# Editing an antibody against a PemK-like protein

Our target is a bacterial PemK-like family protein: MMSEPYPTFSLVRVPFPFTDRTTMKRRPALVVSAPHFQSNSGHLVLAMVTSATKSSWPLDWSIQELEGTGLPKPCMVRLKLFSLDERLILNGLGALAKSDRIGVAECLRQLLPLQ

We start from this antibody Fv, numbered sequentially along each chain: VH: EVQLVESGGGLVQPGGSLRLSCAASGFTFSFYYMNWVRQAPGKGLEWVGEIEPKQKGGTTHYAESVKGRFTISRDDSKNSLYLQMNSLKTEDTAVYYCARVEEIEEGWYISAVILDPWGQGTTVTVSS VL: DIVMTQTPLSLSVTPGQPASISCKSSQSLEFFWEDNELNWVLQKPGQSPQRLIYEASNRFSGVPDRFSGSGSGTDFTLKISRVEAEDVGVYYCMQLFGPTTFGQGTKLEIK

Backbone model:
Amino acid sequence: MMSEPYPTFSLVRVPFPFTDRTTMKRRPALVVSAPHFQSNSGHLVLAMVTSATKSSWPLDWSIQELEGTGLPKPCMVRLKLFSLDERLILNGLGALAKSDRIGVAECLRQLLPLQ
Amino acid sequence: EVQLVESGGGLVQPGGSLRLSCAASGFTFSFYYMNWVRQAPGKGLEWVGEIEPKQKGGTTHYAESVKGRFTISRDDSKNSLYLQMNSLKTEDTAVYYCARVEEIEEGWYISAVILDPWGQGTTVTVSS
Amino acid sequence: DIVMTQTPLSLSVTPGQPASISCKSSQSLEFFWEDNELNWVLQKPGQSPQRLIYEASNRFSGVPDRFSGSGSGTDFTLKISRVEAEDVGVYYCMQLFGPTTFGQGTKLEIK
Repeated sequence: MMSEPYPTFSLVRVPFPFTDRTTMKRRPALVVSAPHFQSNSGHLVLAMVTSATKSSWPLDWSIQELEGTGLPKPCMVRLKLFSLDERLILNGLGALAKSDRIGVAECLRQLLPLQ
Repeated sequence: EVQLVESGGGLVQPGGSLRLSCAASGFTFSFYYMNWVRQAPGKGLEWVGEIEPKQKGGTTHYAESVKGRFTISRDDSKNSLYLQMNSLKTEDTAVYYCARVEEIEEGWYISAVILDPWGQGTTVTVSS
Repeated sequence: DIVMTQTPLSLSVTPGQPASISCKSSQSLEFFWEDNELNWVLQKPGQSPQRLIYEASNRFSGVPDRFSGSGSGTDFTLKISRVEAEDVGVYYCMQLFGPTTFGQGTKLEIK
């Protein structure tokens, strides 16, 4: 029962869409929530990971370092955020490299102008 | 309605220059990657190049066959895309299309990027 | 650059009969196990290209259900279950994952 929460900026595999459809795709997603939030709520907040590299979306971050991420190809982090019950996470894939964590953190700061 | 309209095609001699325009309407032009694609008479589609939105860096990329001779630019205040063609060769004879890179979303999760819409094309003939 | 190779380059089909077009990419277009960055477009005679299929198998709105796409990785197929006169034109596979590249085109004609 007791699994460690996912560290912030872990990459995980999730169902898409997360509904009870008979045909279900599995996609990567980036954990942006703190481990403490997962421990206390049983939920994660995730950002989309997409191969759609040529889009109009603001604040996309192009992943620079694939080693250690578990991603097979260059991808972008998109700040189309969603929450998910931890029990729906299929498996871990890896984590962002330091330079990409810094880039995504800056994009998050711009999305969420906290005081 | 989303529209792209190319203009500026014509007859030009080898070594000459020509500037193509693409007027955009019905969408926020400044947000989008834009492409030029050409089609020689009786031949298939050939990518010419692309330009990023300025907010994404504004960088241009070109096919090797046109690199150094063609320049893509955009004027977001006029919703216009441009192709400056220099040192034209007979093999540059083609119909030139502009096309928008559009993203298709499925539910809350995106799936793909495509070229849509395409303009009607403008004809460039490079001949002595 | 990702090279896209179509076969056949030309098809002549009796109306009502099926047609099948193959596209092979020089590199995998599979993002994950289930996502494939492969599109199909149709250029009807005298017209600019128009969208047909995205992500290997998804029809755009307004595309008849007699068109179907399949495949993954490097091997993709477009099928038309019953060819109609309006289906005449040149079919291209394409990708935008890297610099945009197109297959050579497959010209479909009615015999």

Every structure and binding effect I describe is computed, not measured in a laboratory.

## 1. Heavy-chain Tyr109 and light-chain Phe32

As a result of heavy-chain p.Tyr109Ile + light-chain p.Phe32Met, predicted affinity decreases. The tyrosine, in CDR-H3, lies against target Phe16, Arg27 and Met48 and hydrogen-bonds to the target's backbone. The phenylalanine, in CDR-L1, covers target Pro28 and Pro72. The variant cannot be placed reliably, so we can only suspect that it misses one ring or both. We keep the starting design.

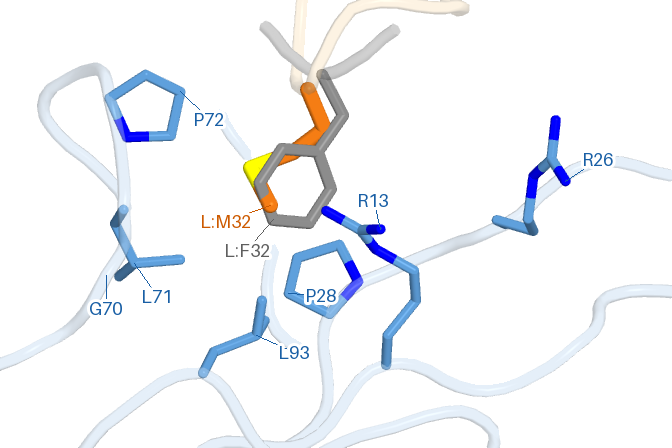
Light-chain p.Phe32Met near target Pro28 and Pro72, with the old side chain gray, the new one orange and target residues blue. These views use one predicted model apiece and draw its polar contacts as dashes; the text counts only contacts that most of the models share.

## 2. Light-chain Ser28, Glu34 and Asp35

Think of light-chain p.Ser28Tyr + p.Glu34Ser + p.Asp35Asn as a predicted downgrade to binding. Beforehand, the serine's backbone hydrogen-bonds to target Lys73, and the acids form salt bridges along target Lys25, Arg26 and Arg27. The new arrangement is uncertain. Removing negative charge opposite that basic stretch is a plausible cost, though the tyrosine may contribute.

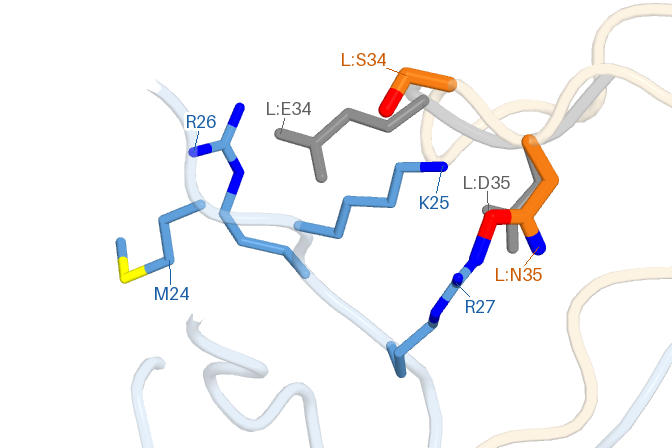
Light-chain p.Glu34Ser + p.Asp35Asn beside target Lys25, Arg26 and Arg27.

## 3. Heavy-chain Trp108 and Ile110

Predicted affinity after heavy-chain p.Trp108Gly + p.Ile110Pro stands far above that of the best design so far, and we carry both edits forward. Notice what we give up: the tryptophan rests on target Phe16, Phe18, Met48 and Phe82, whereas glycine offers just a backbone hydrogen bond to target Lys80. Proline trades isoleucine's contacts with target Arg27 and Met48 for packing on target Thr50 and Arg78, plus a backbone hydrogen bond to that threonine.

Glycine frees a backbone and proline restrains it, so together they may seat CDR-H3 better. We cannot divide the credit.

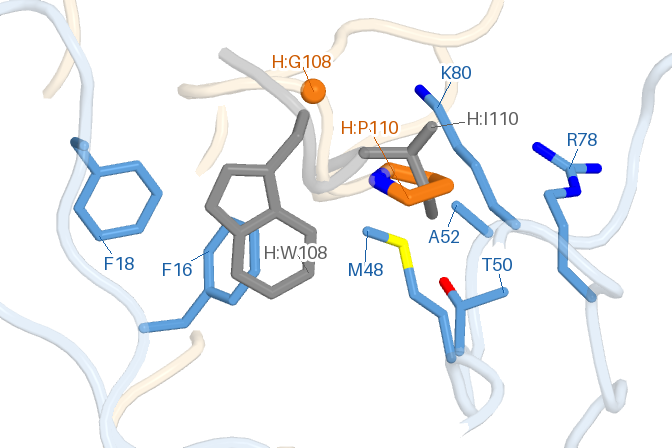
Heavy-chain p.Trp108Gly + p.Ile110Pro among target Phe16, Met48, Thr50 and Lys80.

## 4. Heavy-chain Phe31 and Glu103

When heavy-chain p.Phe31Leu + p.Glu103Asp is introduced into the best design so far, modelled binding declines. The phenylalanine packs against target Ser56 and hydrogen-bonds to it through its backbone; leucine hardly reaches it. The shorter acid keeps the salt bridge to target Arg78 but drops the hydrogen bond to target Ser55. Either loss could matter.

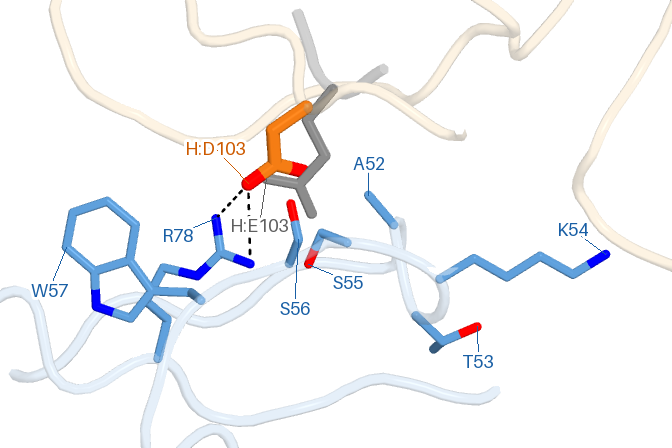
Heavy-chain p.Glu103Asp near target Ser55 and Arg78.

## 5. Heavy-chain Phe31

As a result of heavy-chain p.Phe31Asn, computed affinity decreases. Asparagine still touches target Ser56, but the backbone hydrogen bonds disappear, as they do with leucine. My inference is that the ring helps hold CDR-H1 where those bonds can form.

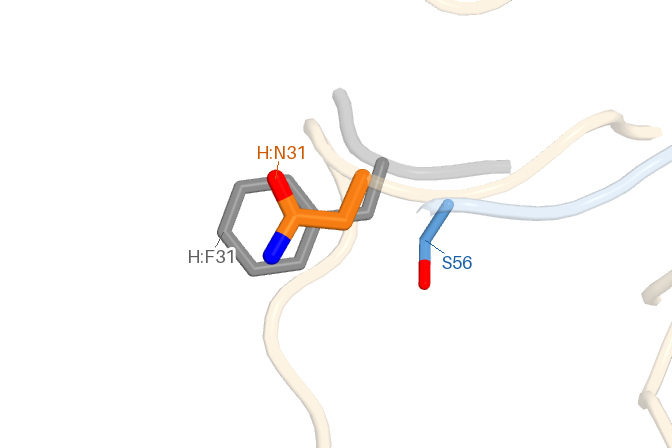
Heavy-chain p.Phe31Asn beside target Ser56.

## 6. Light-chain Glu34

Think of light-chain p.Glu34Asp as an upgrade to predicted binding, which we keep. By this step, the glutamate engages only target Arg26. Aspartate preserves that packing and salt bridge, hydrogen-bonds to the arginine's backbone and touches target Lys25. Nearby, light-chain Glu37 gains a salt bridge to target Lys73. The shorter acid seems to suit the loop as it currently sits.

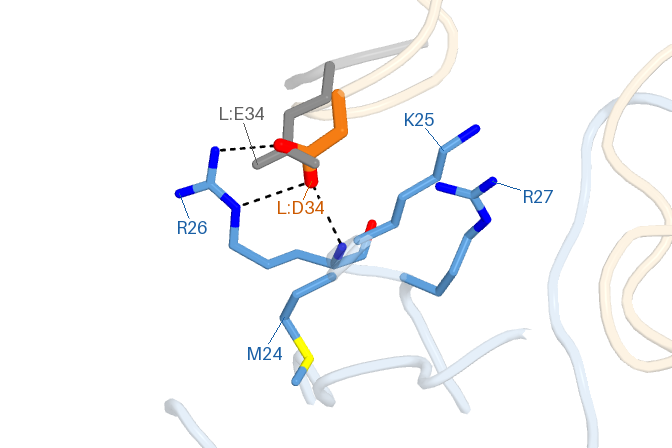
Light-chain p.Glu34Asp beside target Lys25 and Arg26.

## 7. Heavy-chain Tyr109, light-chain Phe32 and Asp34

After heavy-chain p.Tyr109Trp + light-chain p.Phe32Met + light-chain p.Asp34Glu, expected affinity stands above that of the best design so far. All three edits go forward. Tryptophan gives up target Thr50 but reaches target Val14 and Phe82, keeping the hydrogen bond to target Val49's backbone. Methionine stays on the target's prolines, exchanging target Thr50 and Cys75 for Leu71.

The restored glutamate now matches aspartate's contacts, so either length can make them. Broader hydrophobic coverage by tryptophan may help, but this step does not isolate it.

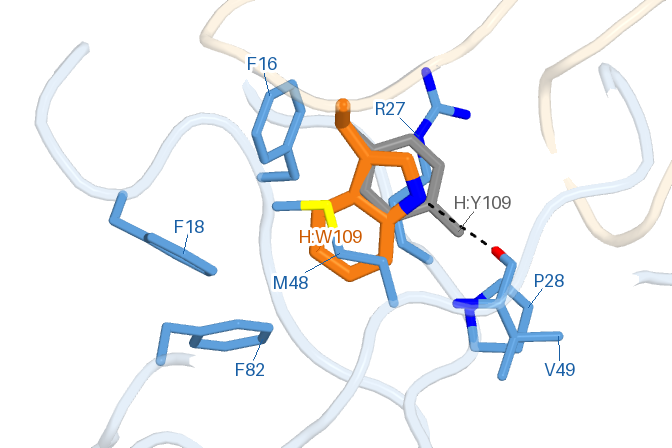
Heavy-chain p.Tyr109Trp among target Phe16, Met48, Val49 and Phe82.

## 8. Light-chain Phe97

When light-chain p.Phe97Glu is introduced, predicted binding holds steady, and we retain phenylalanine. Either side chain lies against target Lys73. Glutamate adds a salt bridge there, but light-chain Glu37 loses its own, so one acid may simply replace another.

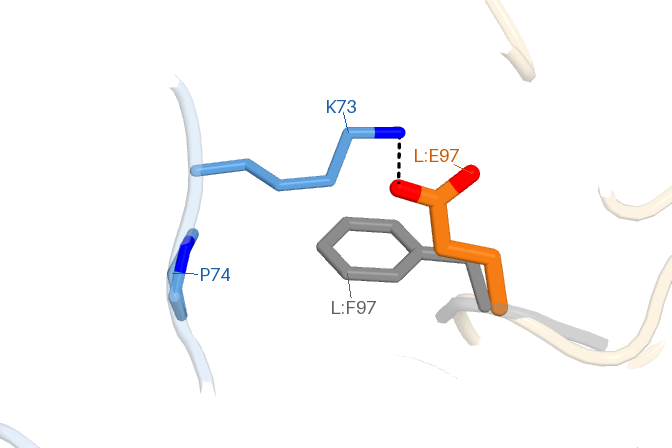
Light-chain p.Phe97Glu beside target Lys73 and Pro74.

## 9. Heavy-chain Trp109

As a result of heavy-chain p.Trp109Phe, predicted affinity decreases sharply. Phenylalanine still meets target Phe16, Arg27 and Met48, but falls short of target Val14 and Phe82 and has no side-chain donor for target Val49's backbone. Being aromatic is apparently not enough: reach, hydrogen bonding or both seem to count.

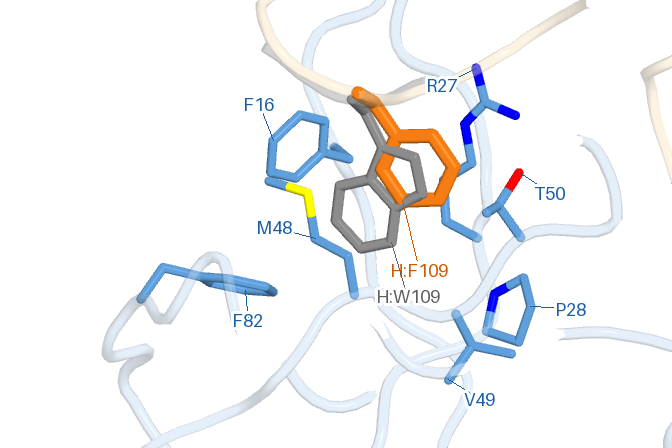
Heavy-chain p.Trp109Phe among target Phe16, Val49 and Phe82.

## 10. Heavy-chain Trp109 and light-chain Phe31

Think of heavy-chain p.Trp109Tyr + light-chain p.Phe31Gly as a major downgrade to modelled binding. Tyrosine loses target Val14 and Phe82, and its hydrogen bond moves to target Pro28's backbone. Glycine removes a ring spanning target Pro28, Ser51, Pro72, Lys73 and Cys75. Since tyrosine serves in earlier designs, I suspect the glycine adds substantially to the cost, although it is never tried alone.

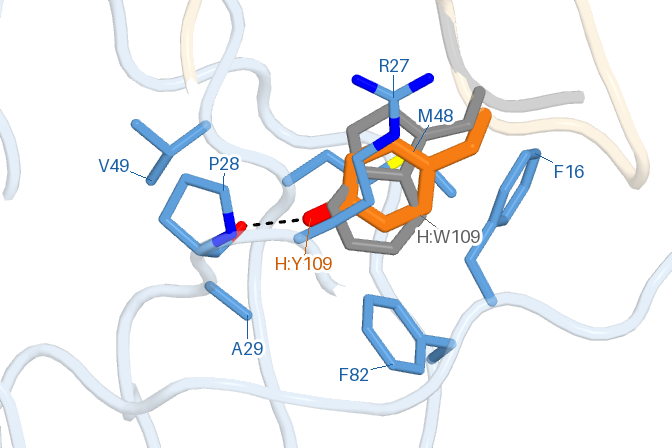
Heavy-chain p.Trp109Tyr near target Pro28, Val49 and Phe82.

## 11. Heavy-chain Phe31 and Lys56, light-chain Trp33

Computed affinity after heavy-chain p.Phe31Asn + heavy-chain p.Lys56Phe + light-chain p.Trp33Asp stands far below that of the best design so far. With no dependable structure for the variant, consider what is removed. The lysine pairs with target Asp60 and hydrogen-bonds to target Trp57's backbone, neither of which a phenyl ring can do. The tryptophan covers target Arg13, Arg26, Arg27 and Leu93. And the asparagine is already unfavorable alone in step 5.

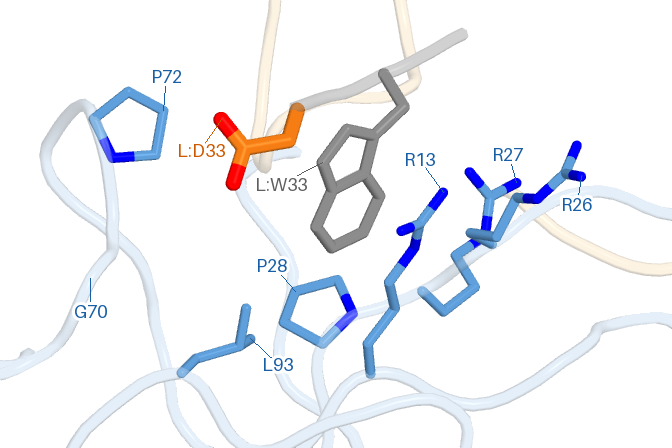
Light-chain p.Trp33Asp near target Arg13, Arg26 and Leu93, with the variant overlaid on the earlier design's pose.

## 12. Heavy-chain Pro110 and Ser111, light-chain Trp33

When we introduce heavy-chain p.Pro110Arg + heavy-chain p.Ser111Tyr + light-chain p.Trp33Gly, predicted binding declines steeply. Arginine keeps the backbone hydrogen bond to target Thr50 but brings positive charge close to target Arg78. Tyrosine leans on target Arg27, which serine only grazes, while glycine loses the tryptophan's packing altogether. Repulsion and lost packing probably outweigh the added contact.

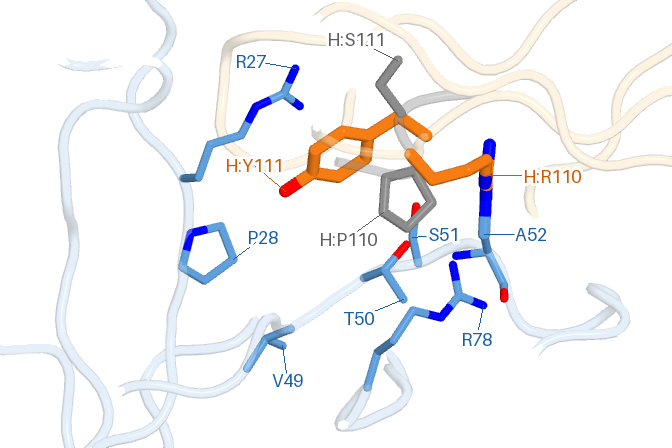
Heavy-chain p.Pro110Arg + p.Ser111Tyr near target Arg27, Thr50 and Arg78.

## 13. Heavy-chain Lys56 and Pro110

As a result of heavy-chain p.Lys56Phe + p.Pro110Arg, expected affinity decreases greatly. How this variant sits is unclear, but it removes the partner of target Asp60 and again risks repelling target Arg78. This pair is costly even with light-chain Trp33 intact.

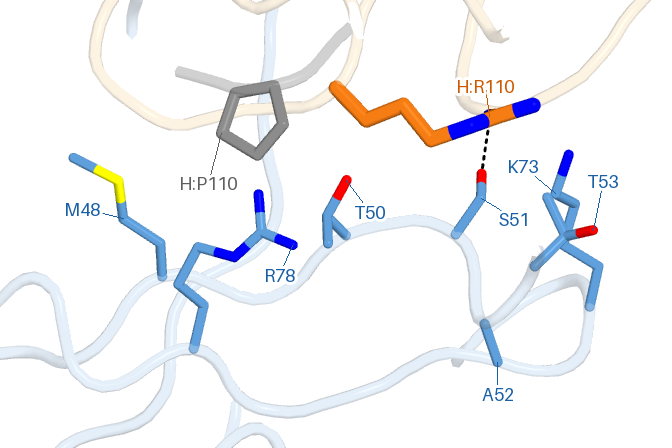
Heavy-chain p.Pro110Arg near target Thr50, Ala52 and Arg78.

## 14. Heavy-chain Gly108 and light-chain Asp35

Think of heavy-chain p.Gly108Pro + light-chain p.Asp35Ser as a predicted downgrade to binding. Proline retains the backbone hydrogen bond to target Lys80 and adds packing against target Phe16 and Met48. Serine forfeits the salt bridges to target Lys25 and Arg27. Lost charge would fit step 2, although a stiffer CDR-H3 could also be responsible.

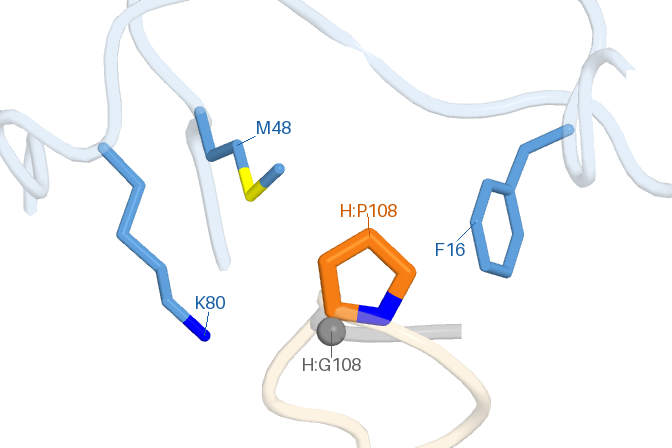
Heavy-chain p.Gly108Pro near target Phe16, Met48 and Lys80.

## What this target wants

The best design overall comes from step 7 and is predicted to bind far better than the start. It carries heavy-chain p.Trp108Gly + p.Tyr109Trp + p.Ile110Pro and light-chain p.Phe32Met.

Here is its sequence: VH: EVQLVESGGGLVQPGGSLRLSCAASGFTFSFYYMNWVRQAPGKGLEWVGEIEPKQKGGTTHYAESVKGRFTISRDDSKNSLYLQMNSLKTEDTAVYYCARVEEIEEGGWPSAVILDPWGQGTTVTVSS VL: DIVMTQTPLSLSVTPGQPASISCKSSQSLEFMWEDNELNWVLQKPGQSPQRLIYEASNRFSGVPDRFSGSGSGTDFTLKISRVEAEDVGVYYCMQLFGPTTFGQGTKLEIK

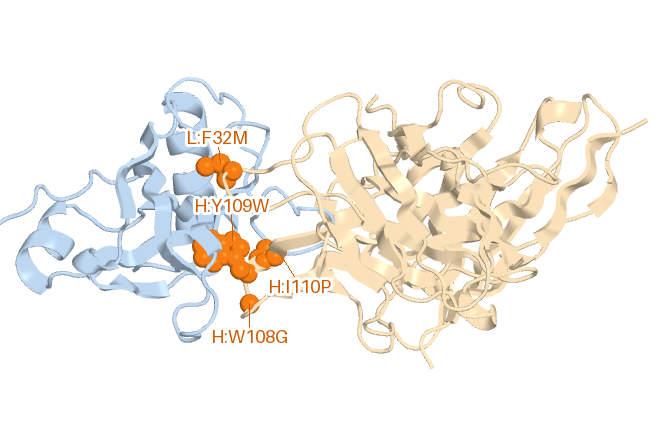
The whole final complex, with the target pale blue, the binder pale orange and side chains that differ from the start as orange spheres.

So what do the predictions favor? In the heavy chain, they favor tryptophan at 109, spanning the target's hydrophobic patch around Phe16, Met48 and Phe82, flanked by glycine at 108 and proline at 110. They also prefer heavy-chain Phe31 beside target Ser56. Combined edits suggest keeping heavy-chain Lys56 and Glu103, opposite target Asp60 and Arg78 respectively.

In the light chain, again mostly from combined edits, they favor aromatics at 31 and 33, a hydrophobic residue at 32, and acids at 34 and 35 facing target Lys25 through Arg27. Light-chain position 97 accepts phenylalanine or glutamate.

They discourage shrinking those CDR-L1 aromatics, neutralizing those acids or placing positive charge beside target Arg78. And they do not simply reward bulk: the large predicted gain here comes in a step that gives up a tryptophan.